# Designing a minibinder for RatA, substitution by substitution

The target was the ribosome association toxin RatA from Salinisphaera.

Target sequence: MDVTRESGRYAVDAVIMLNVPPGIAFRAATDYERLPEFNPSIERSERLGDDRLRSDVRLCVAFFCRTIEQVMTYRERAPTRIDMQVVSDAGDLETGHADWRFEAAEAGTRMAFRAEIEPAFWVPPVIGPYLIARELRAQARTTAEAIERLGADYQAVNGDD

Starting binder: NNFFYFEDLDPEKMSIAELEWNVDIAEMMIEMLREAIKNTDDEDEREEYEEMLENSEEMLERFKEAIKEKEEEEQ

Modelled complex:
Amino acid sequence: MDVTRESGRYAVDAVIMLNVPPGIAFRAATDYERLPEFNPSIERSERLGDDRLRSDVRLCVAFFCRTIEQVMTYRERAPTRIDMQVVSDAGDLETGHADWRFEAAEAGTRMAFRAEIEPAFWVPPVIGPYLIARELRAQARTTAEAIERLGADYQAVNGDD
Amino acid sequence: NNFFYFEDLDPEKMSIAELEWNVDIAEMMIEMLREAIKNTDDEDEREEYEEMLENSEEMLERFKEAIKEKEEEEQ
């Protein structure tokens, strides 16, 4: 897992193995308005139409937390990729993007996450890159767990494996 | 906008290892906030950093007290 910082920008990537098939993982990951049921860091998730999403996500740097309020545009390439981009002037990030990729793996799905954010708030020097990376990795893990639980919910309802 | 809100942590529910990590982080935050306060010319930024510093100092004290209480329980 790598973290880079350039002029107040913070980038992270992570790879997480999911125990559901890629189609299920993608369906769960794009079920934006249900993800908060399984990921408590997502405080609000609302489709606005025209491929826009209102997203309020709790982000913590050490023991200081802020709800990051933003609107994002999203592009989906089912069943393999989601790209998200922060809309300018819409919140607590100057800029931001994230992408999610889903590939079949032996036991389910290999999910690759990349994000880059430019906060509009002070980040402590020296330890800030580490703390932001730690928080973004934790967010990716929590989201992966939410994807797995929501995906399992689909399968239980359908009586399928 | 540069304001953070304080997270409502419960040190009594943390392990000693978690508490020791948080002590290290709090001490580093305090040092960095003191430098930020010294170096800023913006009064609004200074006030925000001073609030964060005060909160960090409070949290440091709470983490240390929790460690002390857990060590007393170990005999």

All structures and binding outcomes here were computed predictions, and none was measured in an experiment.

## 1. F4->Y + L33->P

The predicted interaction with the target suffered badly under F4->Y + L33->P, compared with the starting design, the first baseline. Binder loop residue F4 had rested against target F64, C65, R66 and F121, while L33, in helix 1, touched target W122. The candidate could not be placed reliably. Proline tends to break helices, making it the likelier culprit, though the substitutions were not separated.

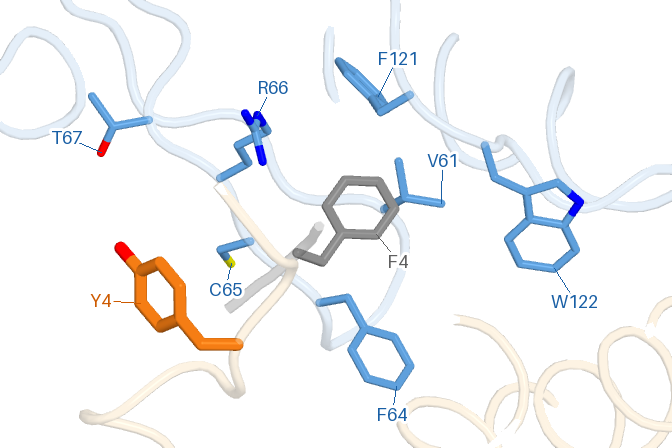
F4->Y overlaid on the earlier pose near target V61, F64, C65, R66, F121 and W122, with the old side chain gray, the new one orange and target residues blue. Only one of the repeated predictions is pictured each time, with dashes for its possible hydrogen bonds; the text goes by what most predictions agree on, which may be fewer bonds.

## 2. F6->L + L33->A

F6->L + L33->A likely disfavored complex formation by a wide margin. Binder loop residue F6 had only grazed target F63 and F64, and no convincing complex emerged after the change. Alanine suits a helix but is short, so lost packing against target W122 may have contributed.

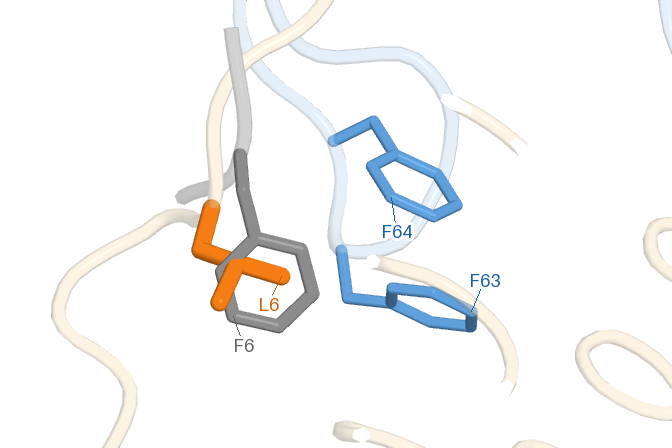
F6->L beside target F63 and F64.

## 3. M32->F

Under M32->F, predicted binding was far worse. In helix 1, methionine had lain along target P124, P125, V126 and I127, whereas the candidate found no dependable position. Both side chains are hydrophobic, which suggested a problem of shape: a rigid ring may not fit where a flexible chain did.

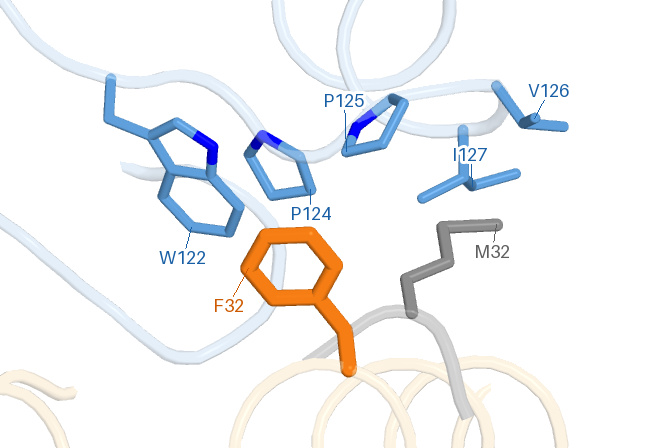
M32->F beside target W122 and P124 through I127.

## 4. Y5->E + E7->P

The modelled interaction between the target and the Y5->E + E7->P candidate suffered greatly. Binder loop residues Y5 and E7 had made backbone hydrogen bonds with target C65 and F63, respectively, and E7 had formed a salt bridge with target R58. The new placement was uncertain. Proline lacks both the charge and a backbone NH, so it could have undermined this pairing.

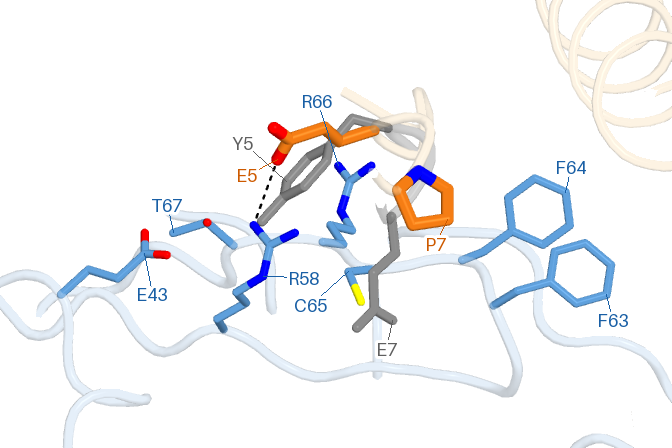
Y5->E + E7->P near target R58 and F63 through T67.

## 5. F4->W + N55->Q

F4->W + N55->Q likely favored complex formation, and the candidate became the baseline. Binder W4 kept the contacts with target F64, C65, R66 and F121, reached L59 and V61, and hydrogen-bonded to the backbone of target W122. In helix 2, Q55 touched target F64 as asparagine had. Tryptophan's larger ring system and NH donor offered a plausible explanation, although glutamine may also have helped.

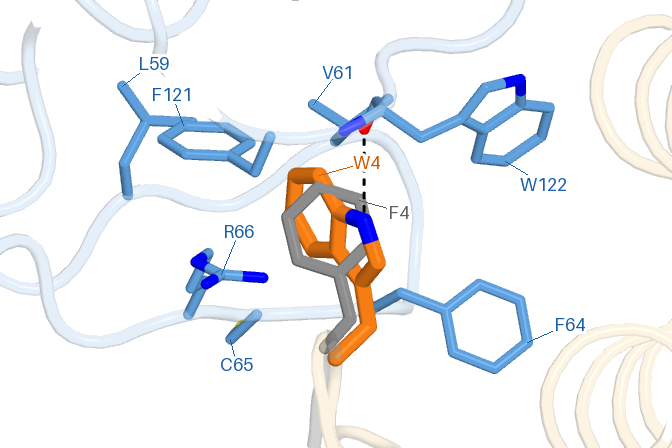
F4->W among target L59, V61, F64, C65, R66, F121 and W122.

## 6. L9->D + M29->H

Under L9->D + M29->H, computed binding was much worse. Binder loop residue L9 had touched target F63, and M29 in helix 1 had met target F64 and P124. No trustworthy arrangement remained. Both substitutions put polar groups where hydrophobic surfaces had met, probably a poor exchange.

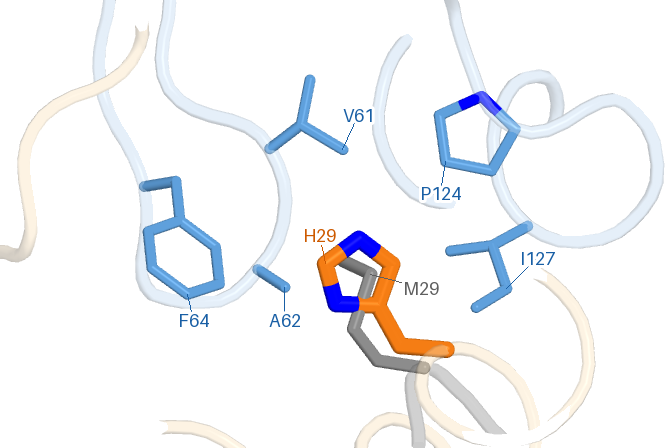
M29->H near target V61, A62, F64, P124 and I127.

## 7. F3->L + L33->A

The predicted interaction suffered heavily with F3->L + L33->A. In the binder's loop, L3 still touched target R66 but lacked the backbone hydrogen bond F3 had made to it. A33 lost its hold on target W122, which binder M32 now touched, while target F63 gained binder I25 and lost S56. This second setback involving alanine hinted that position 33 needed leucine's reach.

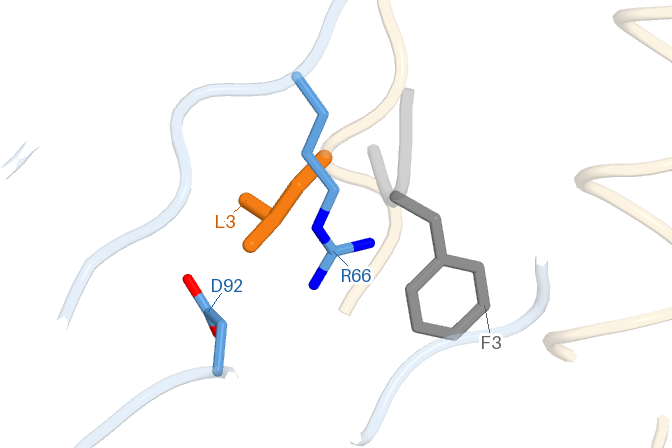
F3->L near target R66 and D92.

## 8. W21->H

W21->H likely disfavored complex formation. The helix 1 tryptophan had spanned target Y130, L131 and R134, whereas histidine retained only R134, adding a hydrogen bond to it. Farther along the helix, binder M28, M29 and M32 lost target I127, P124 and P125, respectively, though M28 picked up Y130 and M29 picked up A62. The new contacts apparently could not replace a broad aromatic surface.

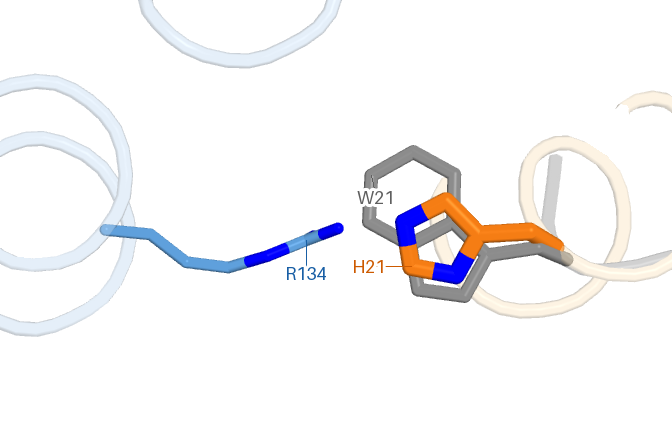
W21->H beside target R134, with the old binder overlaid on the new pose.

## 9. F3->M + A26->K

Under F3->M + A26->K, binding was predicted to be far worse. Binder F3 had contacted target R66, and A26 in helix 1 had sat against target F63. The candidate had no reliable docking position. A long, charged lysine may have been hard to accommodate beside that ring, but its effect was not isolated.

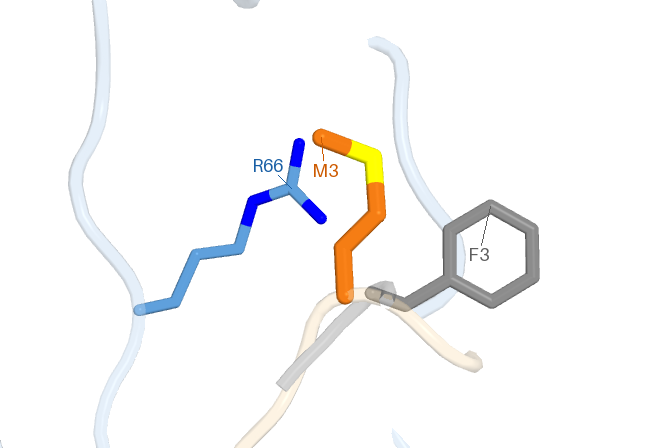
F3->M beside target R66.

## 10. Y49->F

The modelled interaction benefited from Y49->F, which joined the baseline. This helix 2 residue lay against target W122 before and after, while binder Y5 lost a hydrogen bond to target R58. Removing the hydroxyl may have suited the nonpolar neighbor, but the contacts did not explain the gain.

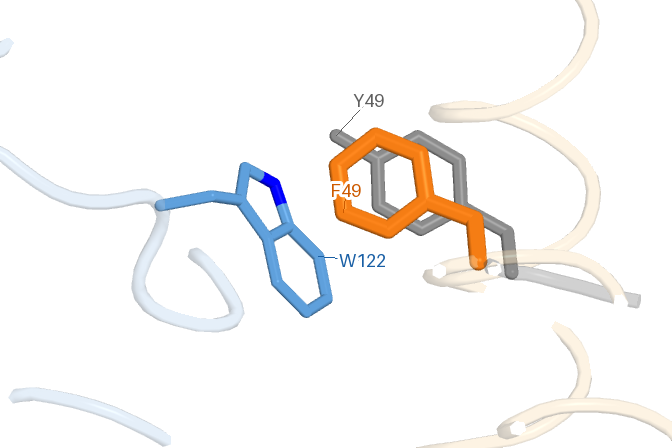
Y49->F beside target W122.

## 11. Y5->E + N22->H

Y5->E + N22->H likely favored complex formation, and both were carried forward. Binder E5 shed tyrosine's packing against target R58, C65 and R66 but kept the backbone bond to C65. In helix 1, N22 had brushed target F63, and H22 made no lasting contact. Binder N1 gained a backbone hydrogen bond to target R66, while W21 bonded to target Y130 and touched L131.

Glutamate may have complemented the nearby arginines, although no salt bridge appeared. Its acceptance here also pointed toward proline as the trouble in candidate 4.

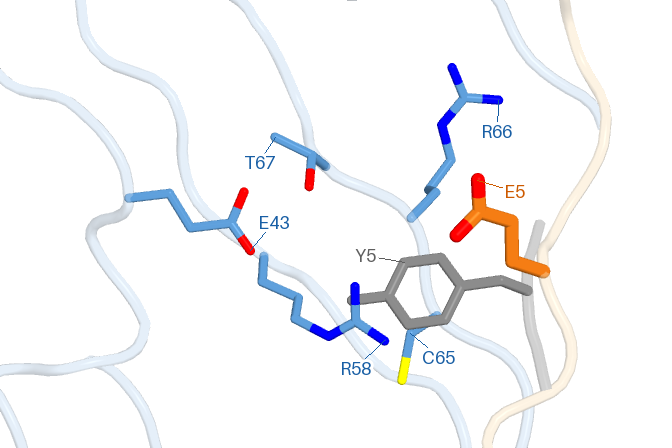
Y5->E near target E43, R58, C65, R66 and T67.

## 12. N1->D + M29->Q

Under N1->D + M29->Q, expected binding fell sharply. Binder N1 had bonded to target R66 through its backbone, and M29 had nestled against target F64, P124 and I127. The new complex was too uncertain to interpret. Aspartate could in principle keep a backbone bond, so suspicion fell on position 29, made more polar here as in candidate 6.

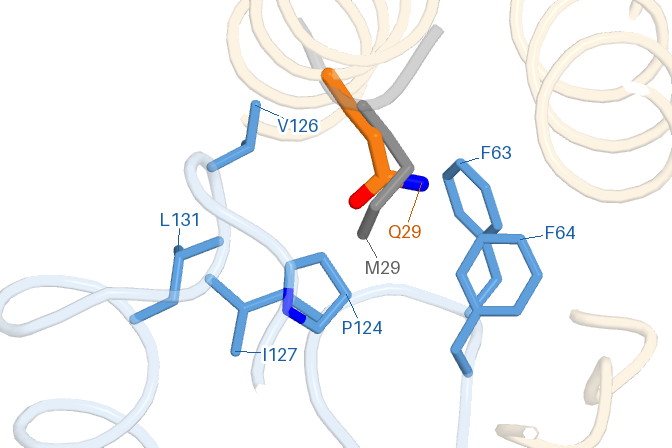
M29->Q near target F63, F64, P124, V126, I127 and L131.

## 13. E7->P + L33->M + F49->K

The computed interaction suffered severely with E7->P + L33->M + F49->K. Binder E7 had held target R58 and F63, while L33 and F49 had both met target W122. No credible placement survived. Losing the salt bridge, constraining the loop or putting charge in place of an aromatic ring could each have contributed.

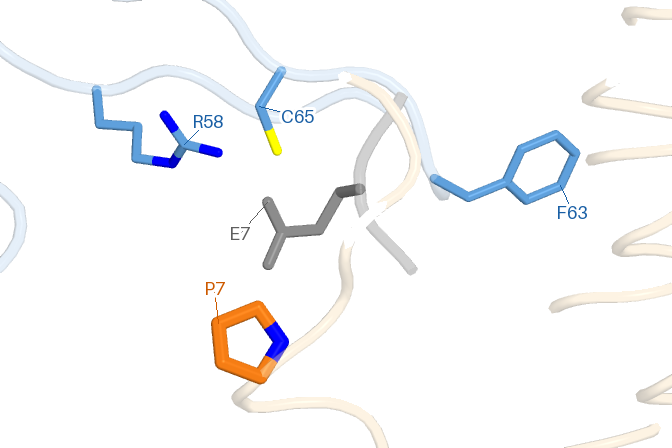
E7->P overlaid on the earlier pose near target R58, F63 and C65.

## 14. M32->I + A36->E + D44->Y

M32->I + A36->E + D44->Y likely favored complex formation, and all three entered the baseline. Binder I32 touched target P125 and I127, where methionine had touched P125 and V126. Also in helix 1, E36 leaned on target W122, which alanine had scarcely reached. Position 44 in helix 2 had no persistent contact either way.

Elsewhere, binder N2 gained a hydrogen bond to the backbone of target W122, W4 gained packing against that residue, and W21 reached target A62. A closer fit around W122 may explain the improvement, but no single substitution could be credited.

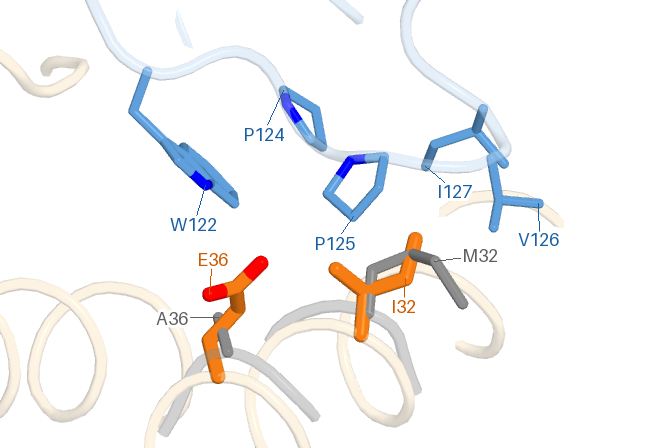
M32->I + A36->E beside target W122 and P124 through I127.

## 15. F6->L + A26->K + I32->V

Under F6->L + A26->K + I32->V, modelled binding was much worse. Binder L6 still touched target F63 and F64, K26 still touched F63, and V32 kept target P125 while trading I127 for P124. Binder N1 and N2 lost their hydrogen bonds to target R66 and W122, while binder E7 and I25 reached target C60 and A62, respectively. These shifts gave no clear cause, though both A26->K and F6->L had appeared in earlier setbacks.

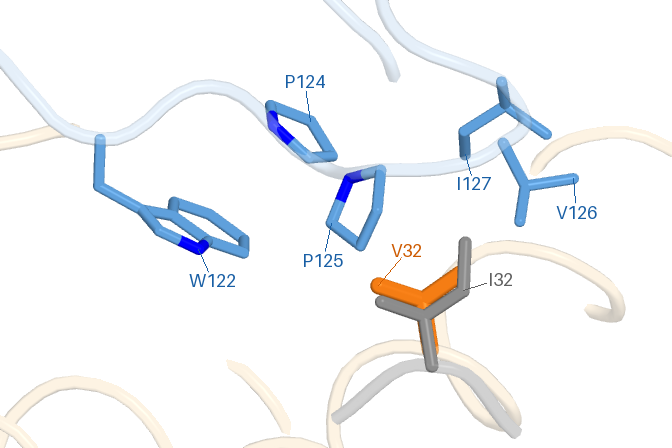
I32->V beside target W122 and P124 through I127.

## 16. F6->V

The predicted interaction was essentially unaffected by F6->V, and the baseline stood. The smaller valine kept target F64 but lost F63. Binder N2 took over N1's backbone bond to target R66 and lost its bonds to target W122. Neither those W122 bonds nor a ring at position 6 seemed essential.

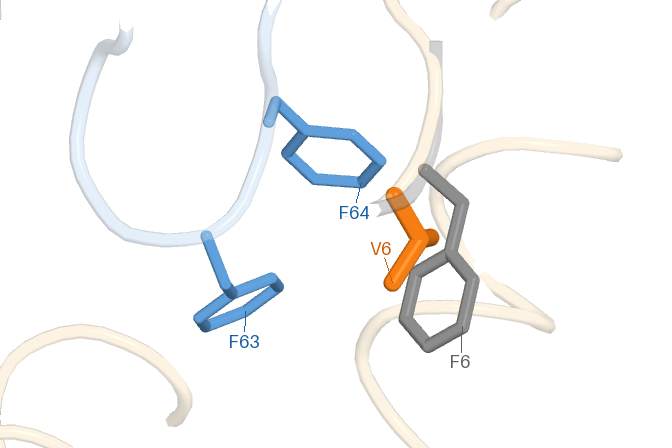
F6->V beside target F63 and F64.

## 17. F6->V + E31->V

F6->V + E31->V likely left complex formation about the same, and neither was kept. Binder V6 again touched only target F64, and position 31 in helix 1 had no steady target partner before or after, which may explain its tolerance. Hydrogen bonds from binder N2 to target W122 and from F3 to target R66 disappeared at little apparent cost.

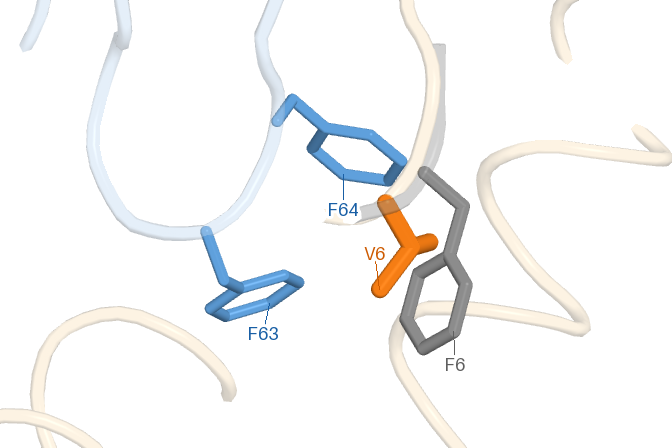
F6->V with target F63 and F64.

## 18. M28->L

Under M28->L, predicted binding was roughly unchanged, so the baseline kept methionine. Both side chains reached from helix 1 to target I127, suggesting that either medium-sized hydrophobic residue could serve.

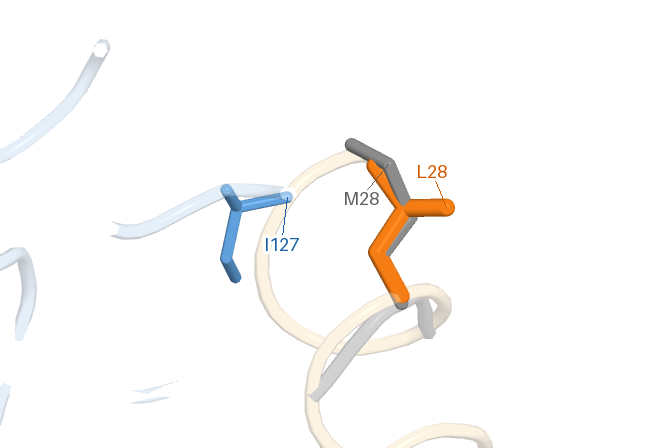
M28->L beside target I127.

## The final design

Candidate 14 was the best overall, with predicted binding far better than at the start. It carried F4->W + Y5->E + N22->H + M32->I + A36->E + D44->Y + Y49->F + N55->Q.

Final binder: NNFWEFEDLDPEKMSIAELEWHVDIAEMMIEILREEIKNTDDEYEREEFEEMLEQSEEMLERFKEAIKEKEEEEQ

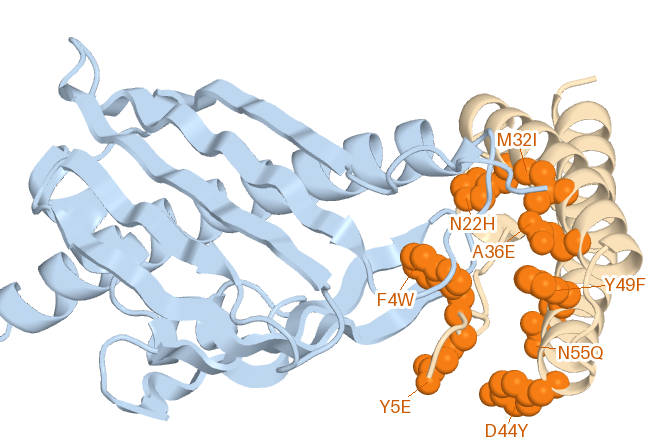
The whole final complex, with the target pale blue, the binder pale orange and side chains that differ from the start as orange spheres.

## What RatA wants from a binder

The predictions favored a binder loop paired with the target's backbone, backed by helices covering its hydrophobic surface. In the loop, the preferred design had a large aromatic residue, W4, among target V61, F64, F121 and W122. Binder E5 and E7 supplied backbone bonds to target C65 and F63, and E7's negative charge met target R58.

In the helices, the predictions favored tryptophan at 21 against target Y130, L131 and R134, and nonaromatic hydrophobic side chains at 28, 29 and 32 along target P124 through I127. Binder L33, E36, F49 and M52 gathered around target W122. Small A26 joined binder L9, S56, M59 and the binder's own F63 around target F63, while binder M29, M52 and Q55 covered target F64.

The clearest substitutions to avoid were phenylalanine at 32 and histidine at 21, each predicted to weaken binding on its own. With less certainty, because they came in combinations, the predictions also disfavored proline at 7, lysine at 26 or 49, polar residues at 9 or 29, and proline or alanine at 33.